Researcher: The target is an SCP domain-containing protein from the Dothideomycetes fungi. What site does the starting nanobody cover?

Target sequence: MATITITQEEFDALKANNDARAQKGLSQFYWDQDLARDAQNYANELASRNVLSHSSGTGQGENLFWGGGDRTLSEAVDAWLAEERDYHNEAIGEGNFMQYGHYTQCMWKSTVRMAVAKATASNGSTYIVGRYTPQGNWTGQRPY

Starting nanobody: EVQLVESGGGLVQAGGSLRLSCVASGIGFIKELMAWYRQPPGNERDWVATIEEDDVFLADSVKGRFTVSRDNAKNTLYLQMNSLEPEDTATYYCWDNLHDIWGQGTLVTVSS

Computed backbone of the complex, before any changes:
């Protein structure tokens, strides 16, 4: 039986998301090494281009974060989860998706795997990419 | 580089109609989630409509008066505004979720 080893920073980010999921009675996420590789590759791309833009065609859920200076994976997850204050039980696409869409992916009931990775841009800022499978945030559906 | 440019705003009498356009440049635009927002003078930016593929969602305040459509061949998102009211006065913006970018906005003024 293979054991997946992740860093403390990665564990803290996973735990932050899973603590929030537990409070809603949702199943926990599991870390996924393939998602971690994909997230790292995309974070590197964003950092090299200094652009905060979603990927397309991956078939994965995606959350993005940018911050000046050195940022931690948990800071990004906490920021995404903080959008709960803007989520009022909308189906995806209703209301201000821009203000709640990171939260709803973090809390998507049918999503089971995640990973988060970061890269530092030349100006010292941090790009953070979260990837999720199965993908959430389907229009017309609710996370829970 | 992807850019969004809104146009079609202007001054219109209450009860009138306008059609706004949001043209995307830089290729790679399209079947993804996009939205229209508006910012009334001195107020926060409010959600107006969302479109993803064929799914359209409208704010309660504009249902029955506004419609949203998309012409993928022209990389253009439209907002058709009918039965305009003075409360519709705002700068209208389109937003592209994929690139997390906004247009510069187009002003709509509805006079009574």

Modeller: All structures and binding effects here are predictions, not experimental findings. Numbering runs sequentially along each chain, without an antibody scheme. The site is mostly loops: target Ser53 to Ser56, Ile92 to Asn96, and the region around Thr139, plus helical Phe97 and Met98.

Binder Leu33, Trp95, Asn97 and Trp102 cover that hydrophobic helical pair. The framework's Tyr37 and Trp47 meet the middle loop, CDR2 spans target Gly93 and Thr139, and CDR3 pairs with the backbone of target His54.

Researcher: What happens with leucine 33 to phenylalanine, phenylalanine 57 to leucine and histidine 99 to phenylalanine?

Modeller: Binder Leu33, in CDR1, rests on target Phe97. Phe57, in CDR2, covers target Gly93, Glu94 and Thr139, while His99, in CDR3, grazes target Leu52 and Ser53. The mutant is predicted to be strongly deleterious. It has no reliable placement, so contacts cannot say which substitution is responsible.

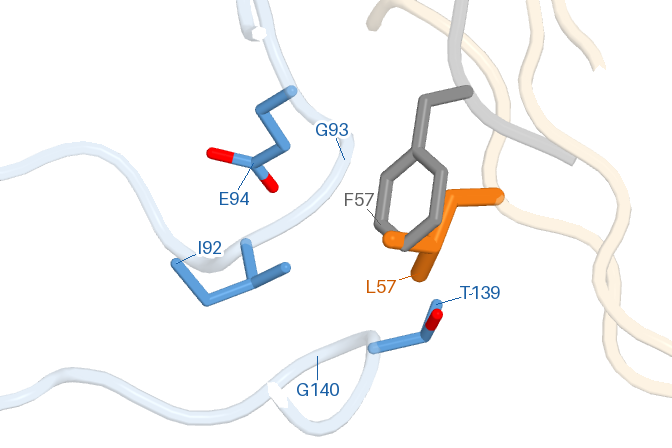
Phenylalanine 57 to leucine near target Gly93, Glu94 and Thr139, with the old side chain gray, the new one orange and target residues blue. Dashes in these pictures mark polar contacts in a single prediction; only those that persist from model to model count as bonds in the text.

Researcher: And valine 56 to threonine with leucine 98 to glutamine?

Modeller: Binder Val56, in CDR2, has no lasting contact. Leu98, in CDR3, lies against target His54 and Ser56, and its backbone hydrogen-bonds to Ser53 and His54. This pair is predicted to be beneficial and becomes the current lead.

Gln98 keeps the backbone bond and packing with target His54, while Thr56 stays unengaged. Binder Phe57 gains target Gly140, and binder Glu52 loses its hydrogen bond to Thr139. Glutamine may suit this polar loop better, though neither substitution is isolated.

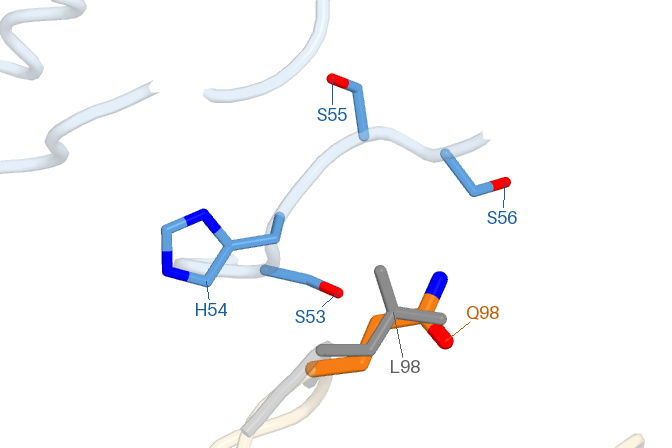
Leucine 98 to glutamine beside target Ser53 to Ser56.

Researcher: What about glutamate 32 to tryptophan, leucine 33 to methionine and histidine 99 to glycine?

Modeller: Binder Glu32, in CDR1, brushes target Ser56, Leu33 meets target Phe97, and His99 skims target Leu52 and Ser53. Together the changes are predicted to be deleterious. Trp32 settles against target Ser56, Met33 retains target Phe97, and Gly99 grazes only Leu52. These contacts do not explain the loss.

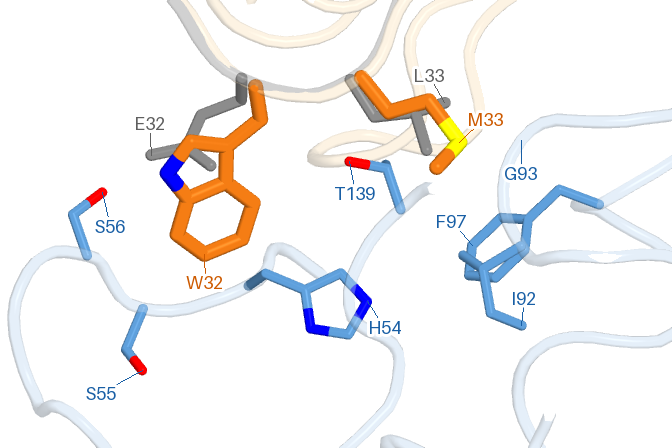
Leucine 33 to methionine and glutamate 32 to tryptophan, with target Ser56 and Phe97.

Researcher: How does aspartate 55 to valine fare with asparagine 97 to leucine?

Modeller: Binder Asp55, in CDR2, hydrogen-bonds to target Thr139, and binder Asn97, in CDR3, sits against target Phe97. A strongly deleterious effect is predicted, with no dependable pose. Two polar groups disappear at once, and either could matter.

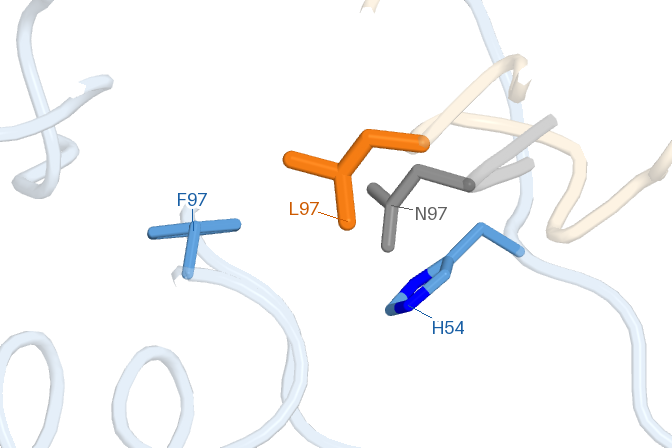
Asparagine 97 to leucine near target His54 and Phe97.

Researcher: Suppose aspartate 55 to valine comes with glutamate 32 to tryptophan and glutamate 52 to threonine.

Modeller: In CDR2, Glu52 touches target Thr139 and Asp55 bonds to it, while binder Glu32 just reaches target Ser56. This mutant is predicted to be deleterious. Thr52 still meets Thr139, but Val55 hardly does, and Trp32 finds no steady partner. Binder Phe57 loses target Gly140, and Gln98 loses its packing against target His54. Looser contact at both loops may be the cost.

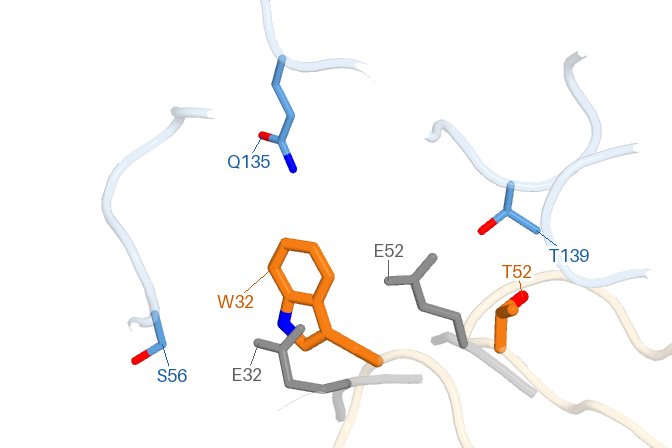
Glutamate 52 to threonine and glutamate 32 to tryptophan, with target Ser56, Gln135 and Thr139.

Researcher: What of glutamate 52 to serine, phenylalanine 57 to leucine and histidine 99 to glycine?

Modeller: Binder Glu52 touches target Thr139, Phe57 covers target Gly93, Glu94, Thr139 and Gly140, and His99 skims target Leu52 and Ser53. The combination is predicted to be beneficial, so all three join the current lead.

Ser52 hydrogen-bonds to Thr139, Leu57 keeps the old partners except Glu94, and Gly99 stays peripheral. Binder Tyr37 trades target Asn96 for Met98 and a bond to the Gly95 backbone. Binder Trp47 gains a bond to the target's Gly93 backbone, while Asp55 loses its bond to Thr139. Smaller side chains may collectively let the framework seat better against the loop.

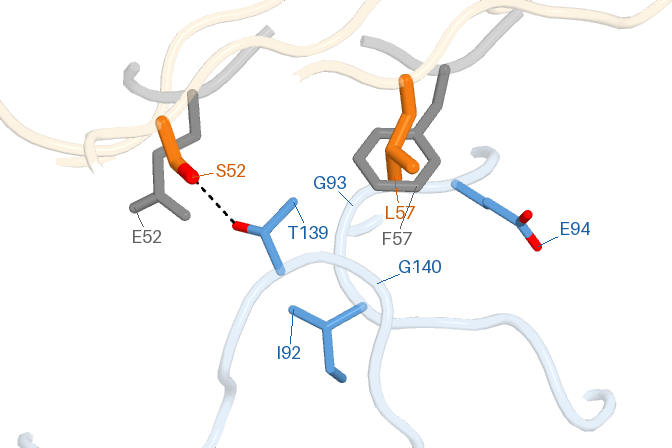
Phenylalanine 57 to leucine and glutamate 52 to serine, with target Gly93, Thr139 and Gly140.

Researcher: And serine 52 to asparagine with asparagine 97 to serine?

Modeller: Binder Ser52 bonds to target Thr139, and Asn97 contacts target Phe97. The pair is predicted to be strongly deleterious, and no trustworthy pose emerges. Both replacements are polar, which suggests that size and geometry matter at one position or both.

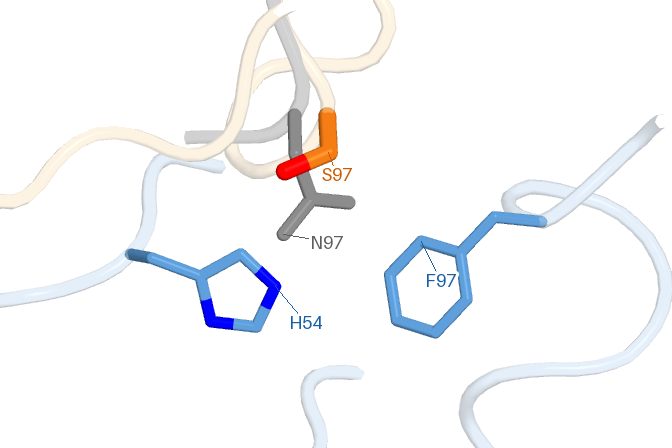
Asparagine 97 to serine, overlaid on the current lead's pose, near target His54 and Phe97.

Researcher: What does leucine 57 to valine do alone?

Modeller: Binder Leu57 lies across target Gly93, Thr139 and Gly140. Shortening it is predicted to be strongly deleterious. The placement becomes uncertain, but valine plausibly lacks the reach to bridge these two loops, whose glycines offer no side chain to meet it halfway.

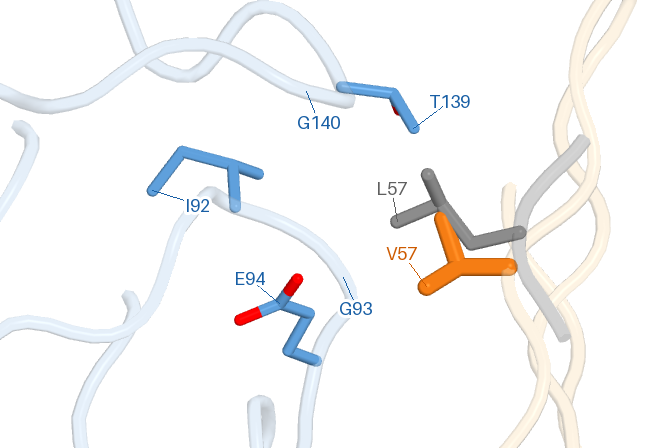
Leucine 57 to valine near target Gly93, Thr139 and Gly140.

Researcher: How about tryptophan 95 to glutamate, asparagine 97 to tyrosine and glycine 99 to asparagine?

Modeller: All three lie in CDR3. Trp95 covers target Phe97 and Met98, Asn97 adjoins target Phe97, and Gly99 brushes target Leu52 and Ser53. The effect is predicted to be deleterious.

The nanobody adopts a different pose. Its Glu95 and Asn99 have no lasting partners, while Tyr97 rests on target Ala22 and hydrogen-bonds to target Asp19 and the Asn18 backbone. A charge in place of an aromatic ring probably suits the hydrophobic patch poorly, though the other substitutions may contribute.

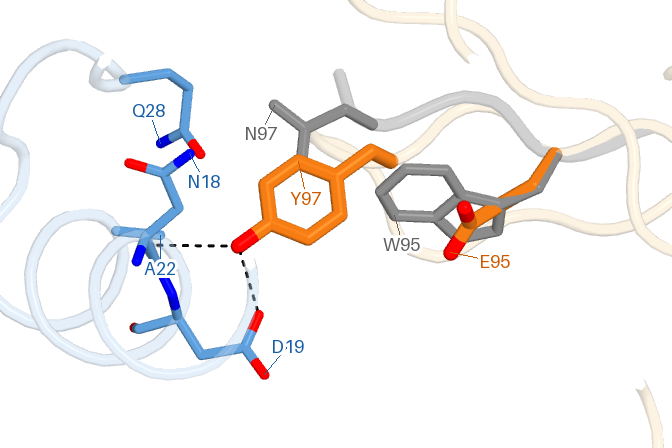
Asparagine 97 to tyrosine and tryptophan 95 to glutamate, with the old binder overlaid on the new pose near target Asn18, Asp19 and Ala22.

Researcher: And glutamine 98 to histidine?

Modeller: Binder Gln98 rests against target His54 and hydrogen-bonds to its backbone. The substitution is predicted to be strongly deleterious. His98 preserves those interactions, yet binder Leu33 loses target Phe97, and binder Asp54 loses a contact with target Trp138. The rigid ring may shift the nanobody, although local contacts offer no explanation.

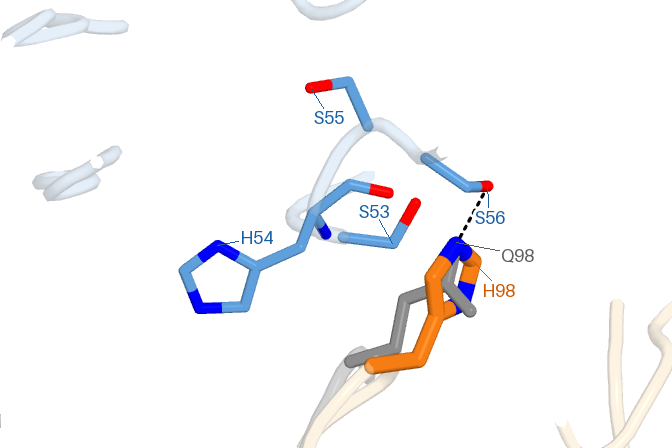
Glutamine 98 to histidine beside target Ser53 to Ser56.

Researcher: What does aspartate 55 to valine do by itself?

Modeller: In the current lead, binder Asp55 touches target Thr139 without a hydrogen bond. Valine here is predicted to be beneficial and is carried forward. It keeps the Thr139 contact, although binder Asp54 parts from target Trp138.

A nonpolar side chain may sit against threonine more easily than a charged one, which must shed water. The earlier mutants containing Val55 carry other substitutions and start from a design in which Asp55 still has its hydrogen bond, which could explain the contrast.

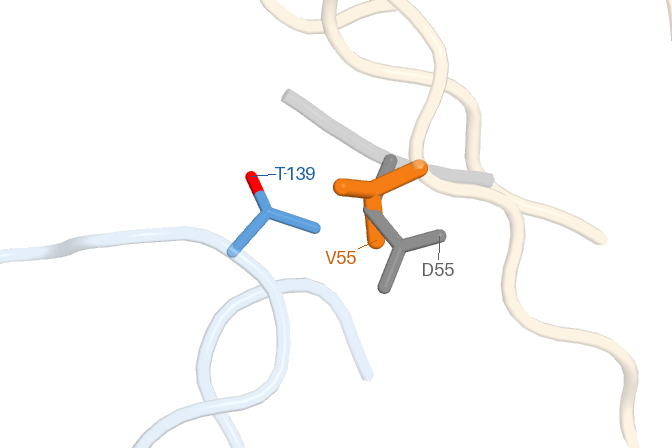
Aspartate 55 to valine beside target Thr139.

Researcher: And serine 52 to threonine?

Modeller: Binder Ser52 both touches target Thr139 and hydrogen-bonds to it. Adding this one methyl group is predicted to be strongly deleterious. Thr52 stays in contact but loses the bond, perhaps because branching turns its hydroxyl away from the target's.

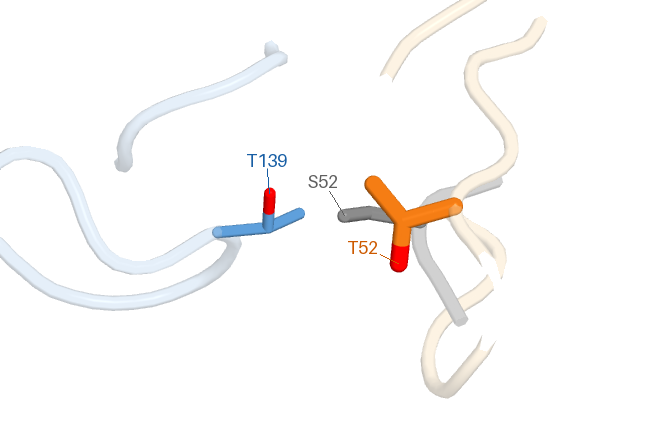
Serine 52 to threonine beside target Thr139.

Researcher: What if glutamate 32 to tryptophan accompanies serine 52 to threonine?

Modeller: Binder Glu32 now has no persistent partner, while Ser52 holds its bond to target Thr139. This mutant, too, is predicted to be strongly deleterious. Its pose is too uncertain to interpret, but the threonine alone could account for the outcome.

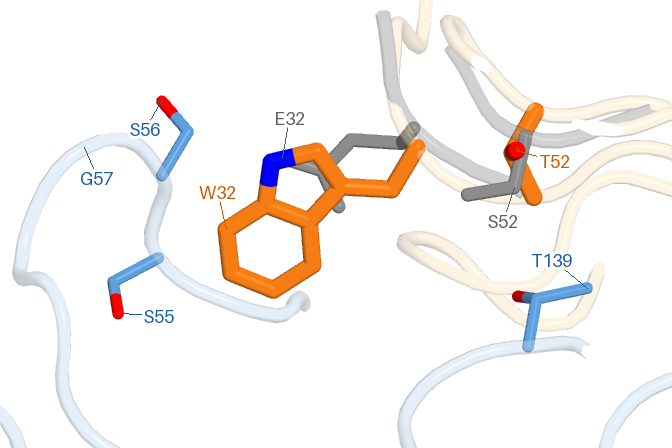
Serine 52 to threonine and glutamate 32 to tryptophan, with target Ser55, Ser56, Gly57 and Thr139.

Researcher: And isoleucine 30 to aspartate with serine 52 to threonine?

Modeller: Binder Ile30, in CDR1, only grazes target Ser56, and Ser52 bonds to target Thr139. Again the prediction is strongly deleterious. Asp30 remains just as marginal, and Thr52 touches Thr139 without the hydrogen bond, the likelier source of the loss.

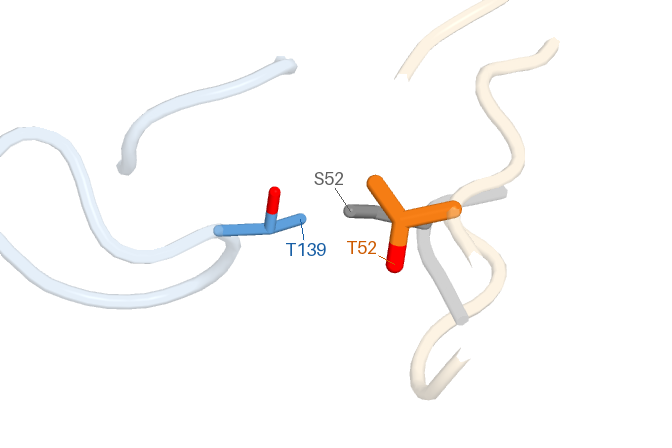
Serine 52 to threonine in this double mutant, with target Thr139.

Researcher: How does leucine 58 to tyrosine fare?

Modeller: Binder Leu58, in CDR2, makes no sustained contact with the target. The substitution is predicted to be neutral, and the current lead keeps leucine. Tyr58 is equally unengaged, which probably explains why its extra bulk matters so little.

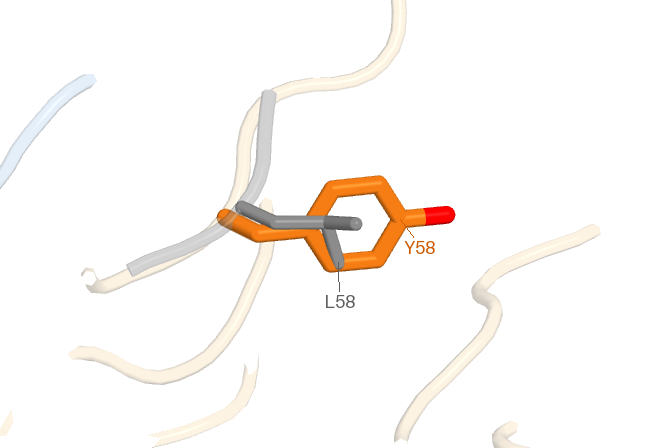
Leucine 58 to tyrosine, with no target residue near enough to draw.

Researcher: What about asparagine 97 to leucine on its own?

Modeller: Binder Asn97 lies against target Phe97. Replacing it is predicted to be strongly deleterious. Leu97 keeps that contact and binder Trp47 gains packing with target Gly93, but binder Leu33 loses target Phe97 and binder Tyr37 loses target Met98. Leucine generally suits an aromatic partner, yet here it may unsettle the neighbours sharing the patch.

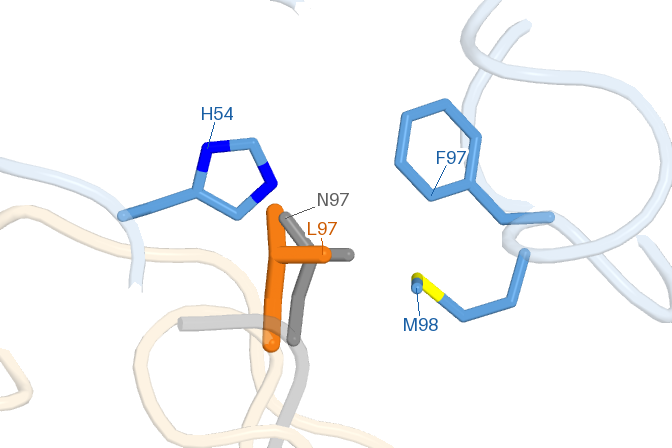
Asparagine 97 to leucine with target His54, Phe97 and Met98.

Researcher: Suppose asparagine 97 to leucine comes with glutamate 32 to tryptophan and leucine 33 to methionine.

Modeller: Binder Glu32 lacks a steady partner, while Leu33 and Asn97 share target Phe97. The trio is predicted to be deleterious, though less so than Leu97 alone. Trp32 meets target Ser56, Met33 reaches target Gly93 and Phe97, Leu97 touches target His54 and Phe97, and binder Tyr37 gains packing with target Gly95. Flexible methionine may partly accommodate the leucine, but its effect cannot be separated from the tryptophan's.

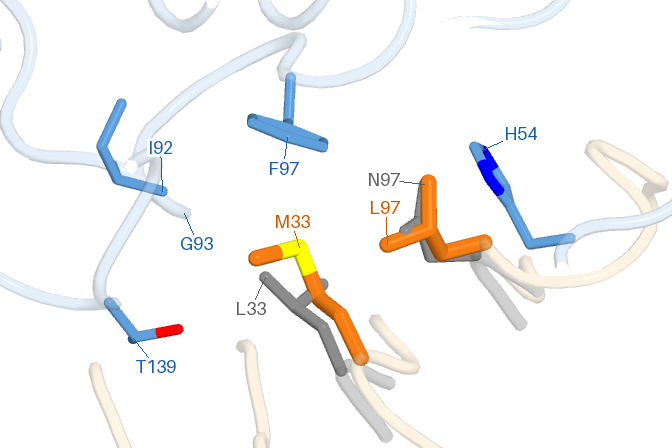
Leucine 33 to methionine and asparagine 97 to leucine, with target His54, Gly93 and Phe97.

Researcher: Which design is best overall?

Modeller: The current lead, which carries glutamate 52 to serine, aspartate 55 to valine, valine 56 to threonine, phenylalanine 57 to leucine, leucine 98 to glutamine and histidine 99 to glycine. Together they are predicted to be strongly beneficial relative to the start, and the interface is modelled with confidence.

Final nanobody: EVQLVESGGGLVQAGGSLRLSCVASGIGFIKELMAWYRQPPGNERDWVATISEDVTLLADSVKGRFTVSRDNAKNTLYLQMNSLEPEDTATYYCWDNQGDIWGQGTLVTVSS

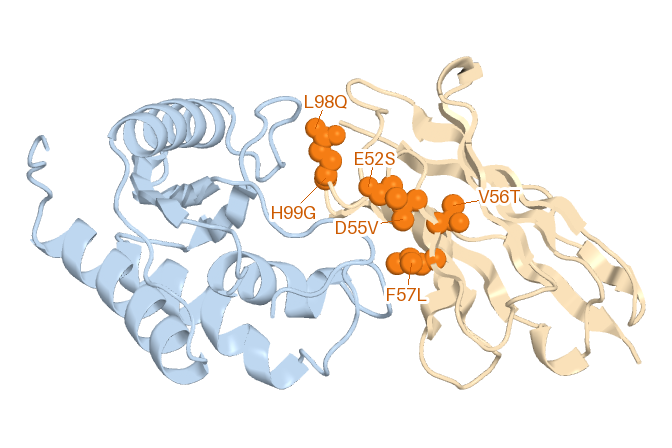
The whole final complex, with the target pale blue, the binder pale orange and side chains that differ from the start as orange spheres.

Researcher: So what does this target want from a binder?

Modeller: The predictions favor covering target Phe97 and Met98 with binder Leu33, Tyr37, Trp95 and Trp102, alongside a compact, polar Asn97. The target's Gly93 and Gly95 offer backbone hydrogen bonds, taken up by binder Tyr37, Trp47 and Thr50.

Around target Thr139, they favor a small hydrogen-bonding serine at binder position 52, a nonpolar valine at 55 once aspartate no longer bonds there, and a hydrophobic side chain with leucine's reach at 57. At binder position 98, they favor a flexible glutamine, with backbone pairing to target His54.

They disfavor threonine at binder position 52, valine at 57, leucine at 97 and histidine at 98. Every mutant with Trp32 is also predicted to be deleterious, though none isolates it. Preserving the existing fit appears to matter more than adding contacts.